# A helical minibinder against lipid-A-disaccharide synthase

A tryptophan, with a methionine beside it and a tyrosine on the adjoining loop, marks the binding site on this target, a Bacillota protein annotated as lipid-A-disaccharide synthase. The sequence shown may be a single domain of it, and the binder is a helical protein of 63 residues. All structures here are computed, and each effect on binding is judged from the predicted interface rather than measured.

Target sequence: MKKVSILLVGGIRDEKAAKIIQNLKSGLSQREINADVQFVNTYKTQDLSIFEDKMDMVVTAGTAAIQTKLPVIQGLCLLYPWMGMDKLYQDIEKNIK

Starting binder: SSSSDEEEKREAYRAVLLNLKEYGVDVTEAKKELKAVAGNPELTAKQAEALAKKIWKKYAAKA

In silico complex, binder last:
């Protein structure tokens, strides 16, 4: 089972982020990926540099551009699941070290 | 509607547009429909999202 650390970044409420994290971890687990997901609320924190040595990638839950050295994966389907989740999982898989 | 509703409507518009572009769809007509939804003060954020979903399904099927 592959292991990844994902920084979930968005301007969403903590309660909604918790639901999104559970759904994301579950979907990745079905693809044999063990994800550790940490949420950063962009309304509270703008500097992601303290995470860049700890995390493998950023997944965005929003449309705002994110400035970071980490790979950035667009995760709009986390907010609008009717768009489909498969591309998100594939993009995450491609960025596993 | 509230200003928070208007921001949610704009976010849904941007999300659909970004994903249609990622599917390689010509978004010229979809953008017009999405702008009309996002700019309609009579719609709640939930109503606007439901219309954005219909627009997504309509144009994503052409990909």
């Amino acid at each position: 089972m592959k292991k990844v650390s994902i920084l979930l970044v968005g301007g969403i409420r903590d309660e909604k982020a918790a639901k999104i994290i559970q759904n994301l971890k579950s979907g990745l687990s079905q693809r044999e990926i063990n994800a550790d997901v940490q949420f950063v609320n962009t309304y509270k924190t703008q500097d992601l540099s303290i995470f860049e040595d700890k995390m493998d990638m950023v997944v965005t839950a929003g449309t705002a551009a994110i400035q970071t050295k980490l790979p950035v994966i667009q995760g709009l389907c986390l907010l609008y699941p009717w768009m489909g989740m498969d591309k998100l999982y594939q993009d995450i898989e491609k960025n596993i070290k | 509607s509230s200003s928070s509703d208007e921001e949610e409507k704009r976010e849904a518009y941007r999300a659909v547009l970004l994903n249609l572009k990622e599917y390689g769809v010509d978004v010229t007509e979809a953008k017009k429909e999405l702008k009309a939804v996002a700019g309609n003060p009579e719609l709640t954020a939930k109503q606007a999202e439901a219309l954005a979903k219909k627009i997504w399904k309509k144009y994503a099927a052409k990909a």

The target's W82 and M83 lie in a helical region, as do L76 and K87, while Q74 is on a strand and G62, T63 and Y80 are in loops. In the starting design, binder helix 1 runs across target T63, L76, Y80, W82 and M83, and helix 3 gathers around W82. Each variant is made from the best design so far, the current lead, and compared with it. Mutations always refer to the binder.

## Helix 1, from target T63 to K87

The variant E11->A/R14->E/A15->F alters the early part of helix 1, where E11 and R14 hydrogen-bond to target T63 and A15 rests against target L76 and Y80. It is expected to reduce affinity, so the starting design remains the lead. The complex cannot be modelled reliably, which leaves the new contacts unknown. Lost hydrogen bonds and crowding by the phenylalanine are both plausible causes.

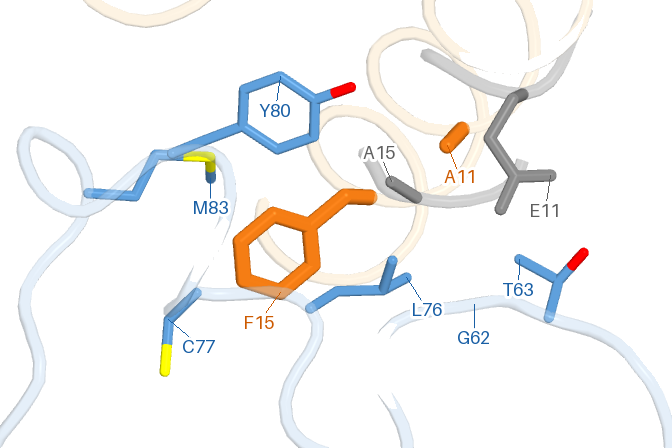
A15->F and E11->A near target T63, L76, Y80 and M83, with old side chains in gray, new ones in orange and target residues in blue. These views use one predicted model apiece and draw its polar contacts as dashes; the text goes by what most predictions agree on, which may be fewer bonds.

Farther along helix 1, E22->H replaces a glutamate that only grazes target Q74 and K87. Predicted affinity is essentially unchanged, and the mutation is not kept. The histidine lies against K87, but this added contact appears to bring no net benefit.

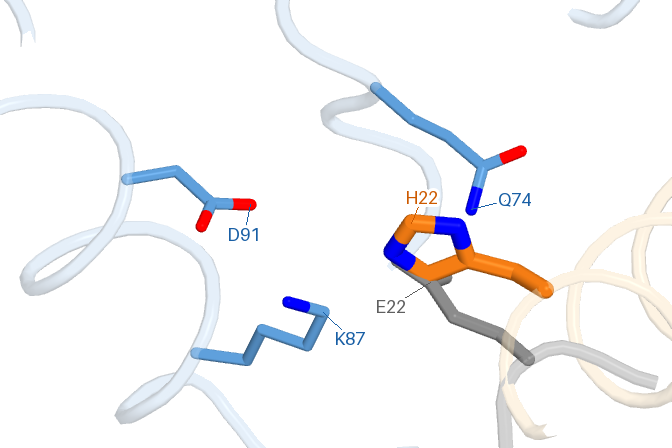
E22->H with target Q74, K87 and D91.

E22->S puts a small hydroxyl side chain in place of the same glutamate at the fringe of target Q74 and K87. This mutation is expected to enhance affinity, and the variant becomes the current lead. The serine itself hardly reaches K87, so direct contacts do not explain the gain.

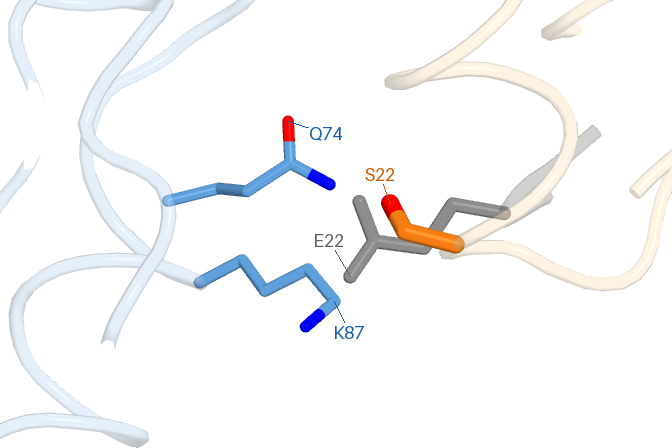
E22->S beside target Q74 and K87.

## The surface around target L76, W82 and M83

L18->I/N19->S/V27->T changes two helix 1 residues and one in the following loop. In the current lead, L18 contacts target T63 and L76, N19 contacts target M83, and V27 has no lasting contact with the target. A large enhancement of affinity is expected, and all three mutations are carried forward. I18 keeps the leucine's partners and also reaches target Q74, S19 stays against M83, and binder S22 gains a hydrogen bond to Q74. The β-branched isoleucine and the smaller serine may let the helix seat more closely. T27 remains off the interface and is a less likely contributor, although no mutation is isolated here.

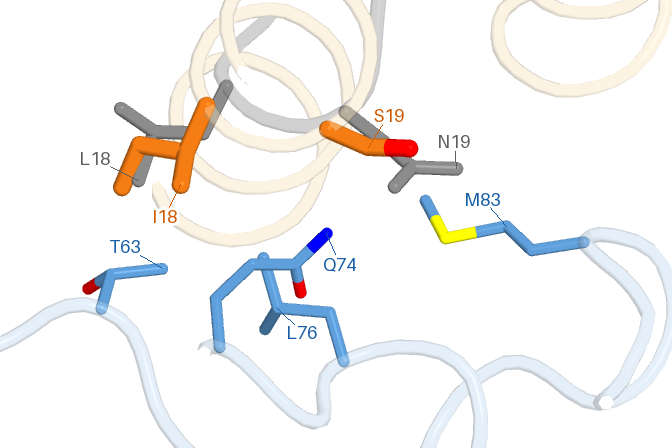
L18->I and N19->S among target T63, Q74, L76 and M83.

A15->W places an indole on helix 1 where a methyl group meets target L76 and Y80. Affinity is expected to fall sharply, and alanine stays. No dependable bound arrangement emerges for this variant. The likely reason is that the helix lies too close to the target here to admit a large ring, which also fits the earlier variant containing A15->F.

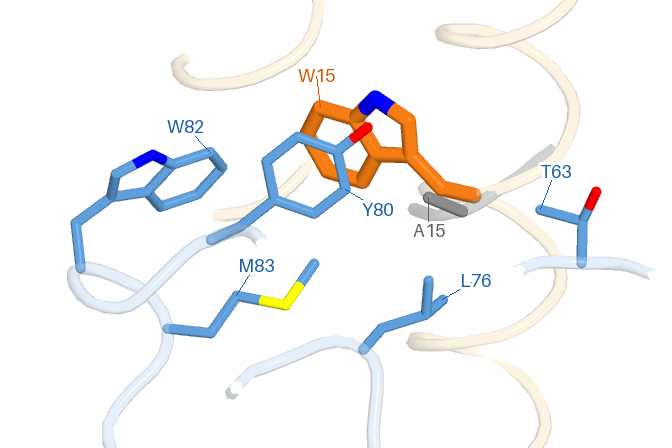
A15->W with target T63, L76, Y80, W82 and M83.

R14->Q/K53->M/W56->Y spans both contacting helices. R14 on helix 1 leans on target T63, while on helix 3 K53 touches target W82 and W56 touches both W82 and M83. The combination is expected to reduce affinity and is set aside. Each new side chain keeps its predecessor's partners, and Q14 hydrogen-bonds to T63, but binder E11 loses its hydrogen bond and packing there. That loss could be responsible, as could the smaller ring at position 56.

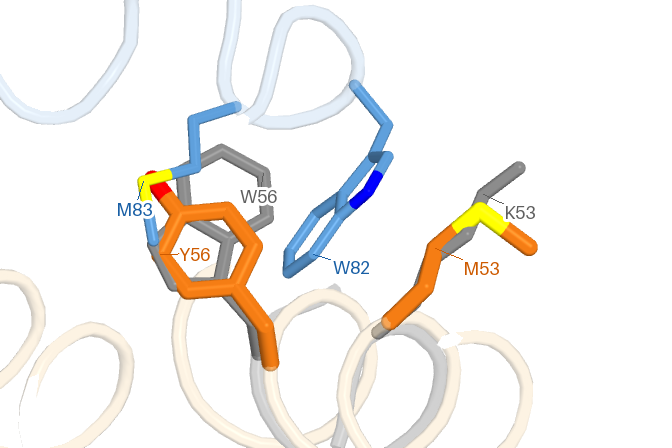
W56->Y and K53->M next to target W82 and M83.

In I18->H, an imidazole replaces the helix 1 isoleucine that contacts target T63, Q74 and L76. This single mutation is expected to reduce affinity greatly, so the lead keeps I18. Histidine reaches the same target residues, yet binder E11 and R14 both come away from T63. A flat, polar ring probably suits the nonpolar L76 less well than an aliphatic side chain does, and it may displace the preceding turns of the helix.

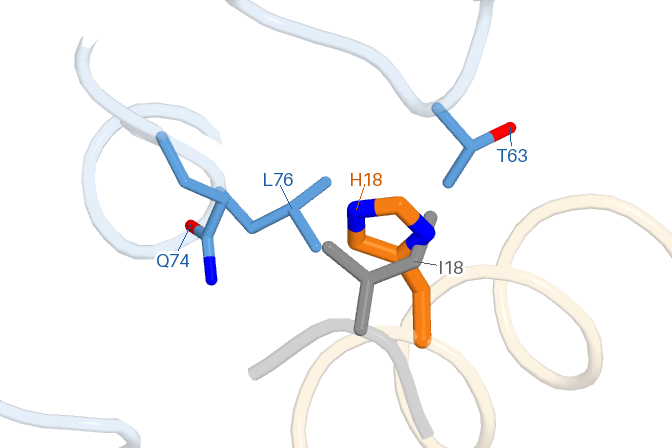
I18->H among target T63, Q74 and L76.

## The edge at target Q74 and K87, and other binder positions

S19->N/Y23->F/K62->L restores the starting asparagine where S19 meets target M83 and removes the hydroxyl from Y23, a helix 1 residue lying against target K87. It also changes K62, which sits at the end of helix 3 without a stable target partner. Reduced affinity is expected, and the lead stands. N19 keeps the M83 contact and adds a hydrogen bond to target Q74, F23 still meets K87, and L62 stays clear of the target. These contacts do not account for the decline, though it is consistent with a preference for serine at position 19.

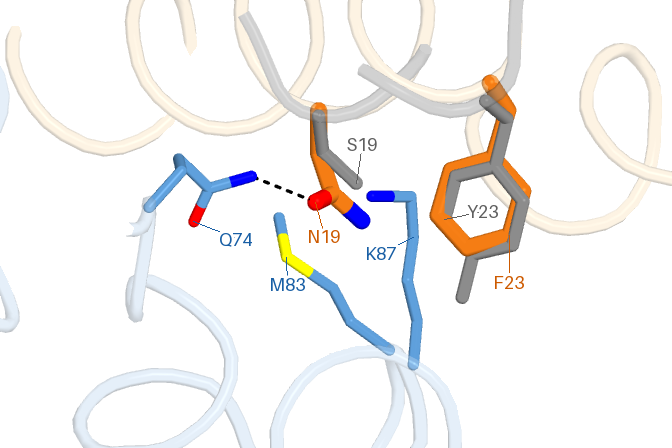
S19->N and Y23->F with target Q74, M83 and K87.

K32->R exchanges one basic residue for another on helix 2, at a position with no persistent target contact. No appreciable change in affinity is expected, and the lysine is retained. The arginine also stays off the interface and preserves the charge, which probably explains the neutral result.

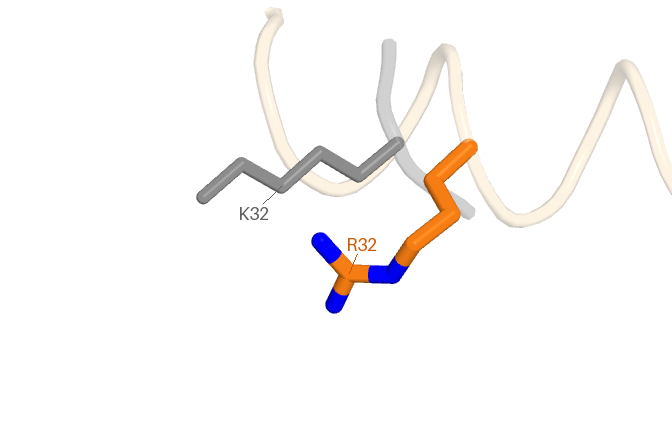
K32->R, with no target residue near enough to be drawn.

S22->E returns the starting glutamate to helix 1, where the serine now hydrogen-bonds to target Q74. Affinity is expected to hold steady, so S22 remains. The glutamate keeps that hydrogen bond and also lies against Q74. Serine's earlier advantage thus seems to depend on context: with I18, S19 and T27 present, either side chain can engage the glutamine's amide.

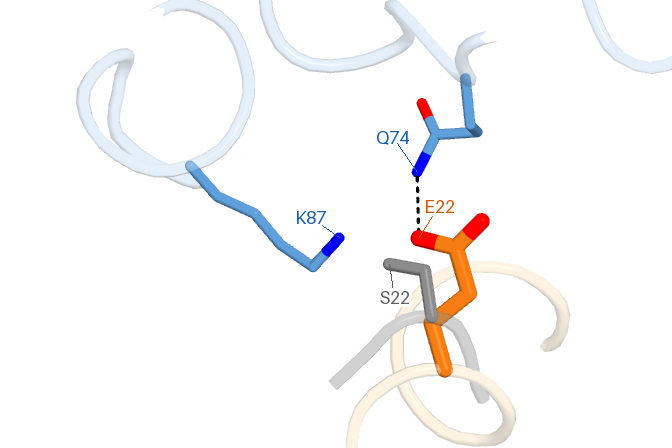
S22->E beside target Q74 and K87.

I18->L/S19->N/W56->Y combines two reversions on helix 1 with a ring exchange on helix 3. In the current lead, I18 contacts target T63, Q74 and L76, S19 contacts M83, and W56 covers W82 and M83. The variant is expected to reduce affinity and is not adopted. N19 and Y56 keep the existing partners, but L18 does not reach Q74, and binder S22 loses its hydrogen bond to that residue. This mirrors the contacts gained when I18 and S19 came in and suggests that the pair helps position the helix, although W56->Y may share in the loss.

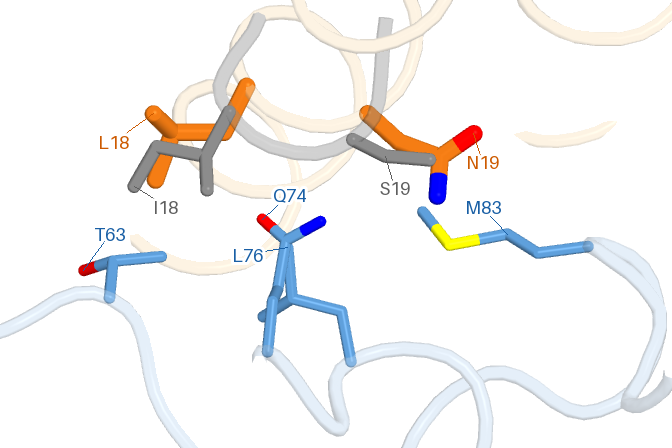
I18->L and S19->N among target T63, Q74, L76 and M83.

S22->Q/A52->I/W56->L lengthens the helix 1 residue that hydrogen-bonds to target Q74. On helix 3, it enlarges A52, which just brushes target W82, and puts leucine where W56 meets W82 and M83. A steep reduction in affinity is expected, leaving the lead as it is. The binder's placement is too uncertain for contacts to be assigned. Removing the broad aromatic face at position 56 is a plausible cause, but the other two mutations cannot be excluded.

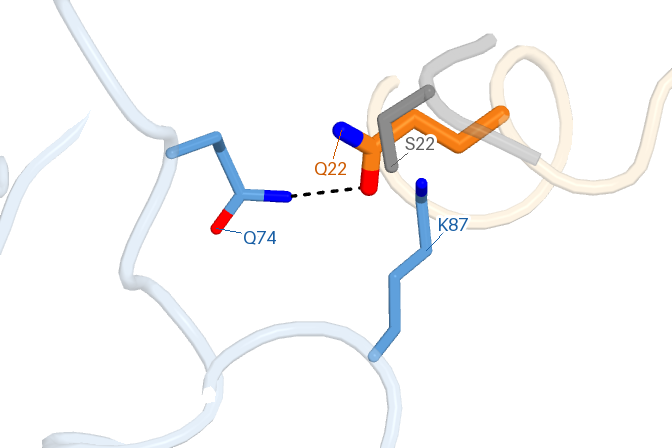
S22->Q near target Q74 and K87.

Y23->L makes an aromatic-to-aliphatic exchange where the end of helix 1 rests on target K87. The expected affinity is about the same, and tyrosine is kept. Leucine also lies against K87, while the hydrogen bond from binder S22 to target Q74 disappears. The lysine's hydrocarbon stem apparently accepts either partner, and that hydrogen bond may contribute little by itself.

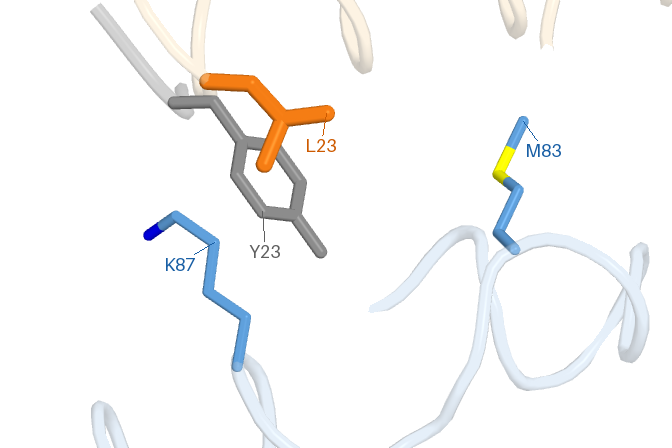
Y23->L with target M83 and K87.

## Target Y80, W82 and the T63 loop

E11->W/E49->M/W56->L introduces nonpolar side chains at three contact positions. E11 on helix 1 hydrogen-bonds to target T63. On helix 3, E49 touches target Y80 and hydrogen-bonds to W82, and W56 lies over W82 and M83. Together the mutations are expected to reduce affinity severely, and none is kept. The prediction yields no trustworthy geometry for the complex. Lost hydrogen bonds, added bulk beside T63 and a smaller side chain over W82 could each play a part.

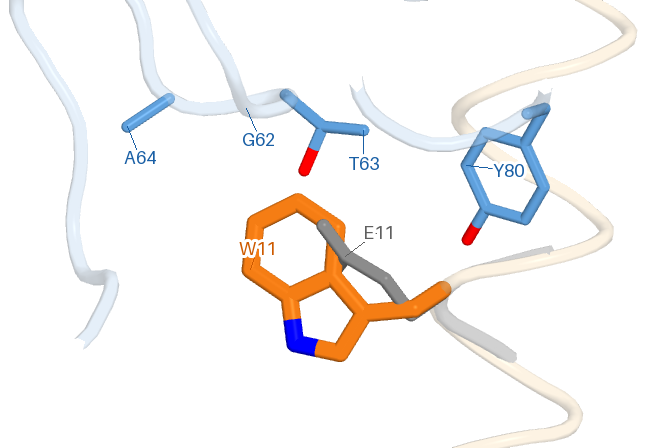
E11->W near target G62, T63, A64 and Y80, with the variant laid onto the earlier design's pose.

E49->V changes only the helix 3 glutamate that contacts target Y80 and hydrogen-bonds to W82. It is expected to leave affinity much as it was, and the lead retains E49. The shorter valine cannot form the side-chain hydrogen bond and makes only a glancing contact with W82. The glutamate's interactions therefore look dispensable, perhaps because water competes for them.

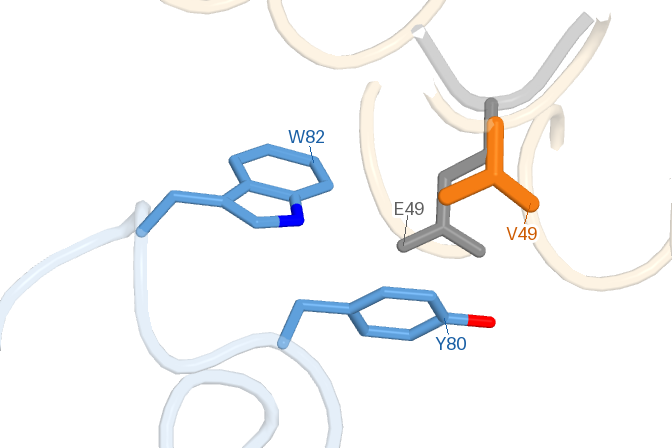
E49->V beside target Y80 and W82.

A12->I enlarges a helix 1 residue that scarcely reaches target Y80. Enhanced affinity is expected, and this variant takes over as the current lead. The isoleucine settles against Y80, although binder V16 eases away from target W82. A branched hydrocarbon is a good partner for a tyrosine ring, and position 12 seems to have room for one.

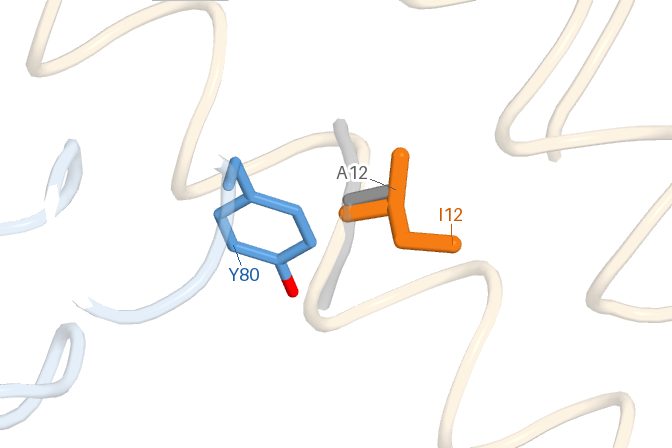
A12->I next to target Y80.

A52->Q puts a longer, polar side chain on helix 3, where alanine has only marginal contact with target W82. The expected effect on affinity is negligible, so alanine stays. Glutamine engages W82 no more than alanine does, and binder R14 loses the hydrogen bond it makes to target T63 in the current lead. The extra length probably extends into solvent.

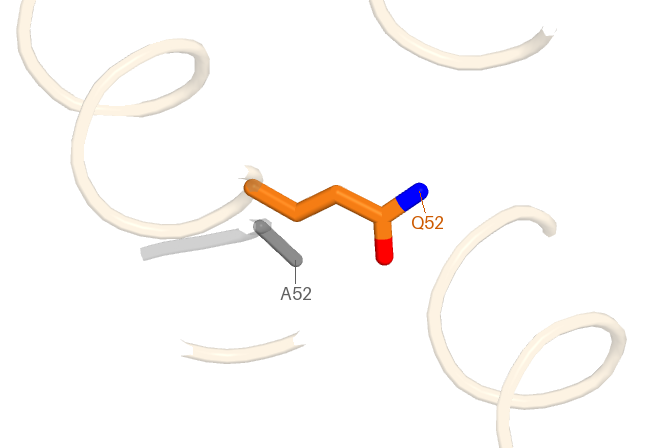
A52->Q, with no target residue within drawing distance.

R14->H/V16->F/W56->Y changes R14, which hydrogen-bonds to target T63, and its helix 1 neighbour V16, which lightly touches target W82 and M83. It also replaces W56, which meets those same two residues from helix 3. The variant is expected to reduce affinity substantially and is not carried forward. F16 contacts Y80, W82 and M83, Y56 keeps the tryptophan's partners, and H14 touches T63 without a hydrogen bond. Meanwhile, binder I12 and A15 lose contact with target Y80, and binder E49 loses its hydrogen bond to W82. The phenylalanine may wedge into the aromatic patch at its neighbours' expense, though its effect is not isolated.

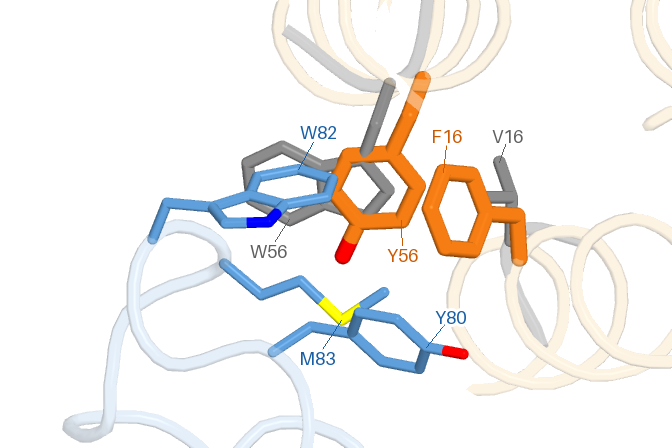
V16->F and W56->Y with target Y80, W82 and M83.

## The interface as a whole

The best design of the series is A12->I/L18->I/N19->S/E22->S/V27->T, which is expected to have greatly enhanced affinity relative to the start. Its interface is predicted with confidence.

Final binder: SSSSDEEEKREIYRAVLISLKSYGVDTTEAKKELKAVAGNPELTAKQAEALAKKIWKKYAAKA

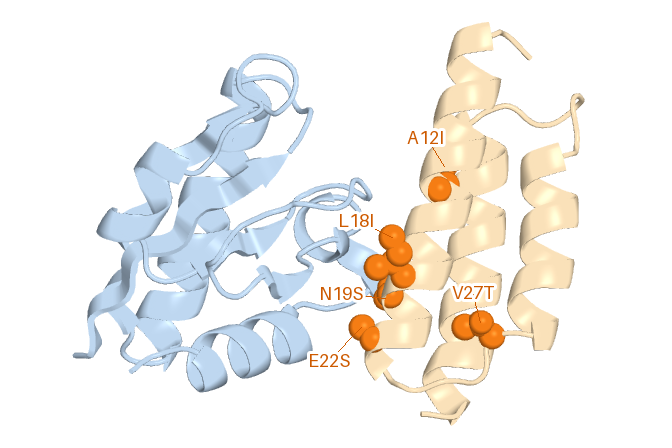
The final complex, with the target in pale blue, the binder in pale orange and the side chains that differ from the start as orange spheres.

The predictions favor a helix 1 whose side chains are closely matched in size to the target surface. That means isoleucine at binder position 12 against target Y80, a small residue such as alanine at 15 against L76 and Y80, and an aliphatic residue at 18 against T63 and L76. I18 does best in the company of a small serine at 19, facing target M83. Binder E11 and R14 supply hydrogen bonds to target T63. On helix 3, the predictions favor keeping W56 over target W82 and M83, with K53 alongside. Every variant that changes position 11, 14, 53 or 56 has lower predicted affinity, although each also carries other mutations.

The edges are more permissive. Serine or glutamate serves at binder position 22 once it can reach target Q74, tyrosine or leucine serves at 23 against target K87, and the single mutations at 32, 49 and 52 make little difference. The clearest things to avoid are a bulky ring at 15 and a polar ring at 18, with less direct evidence against an aromatic residue at 16 and a smaller side chain at 56.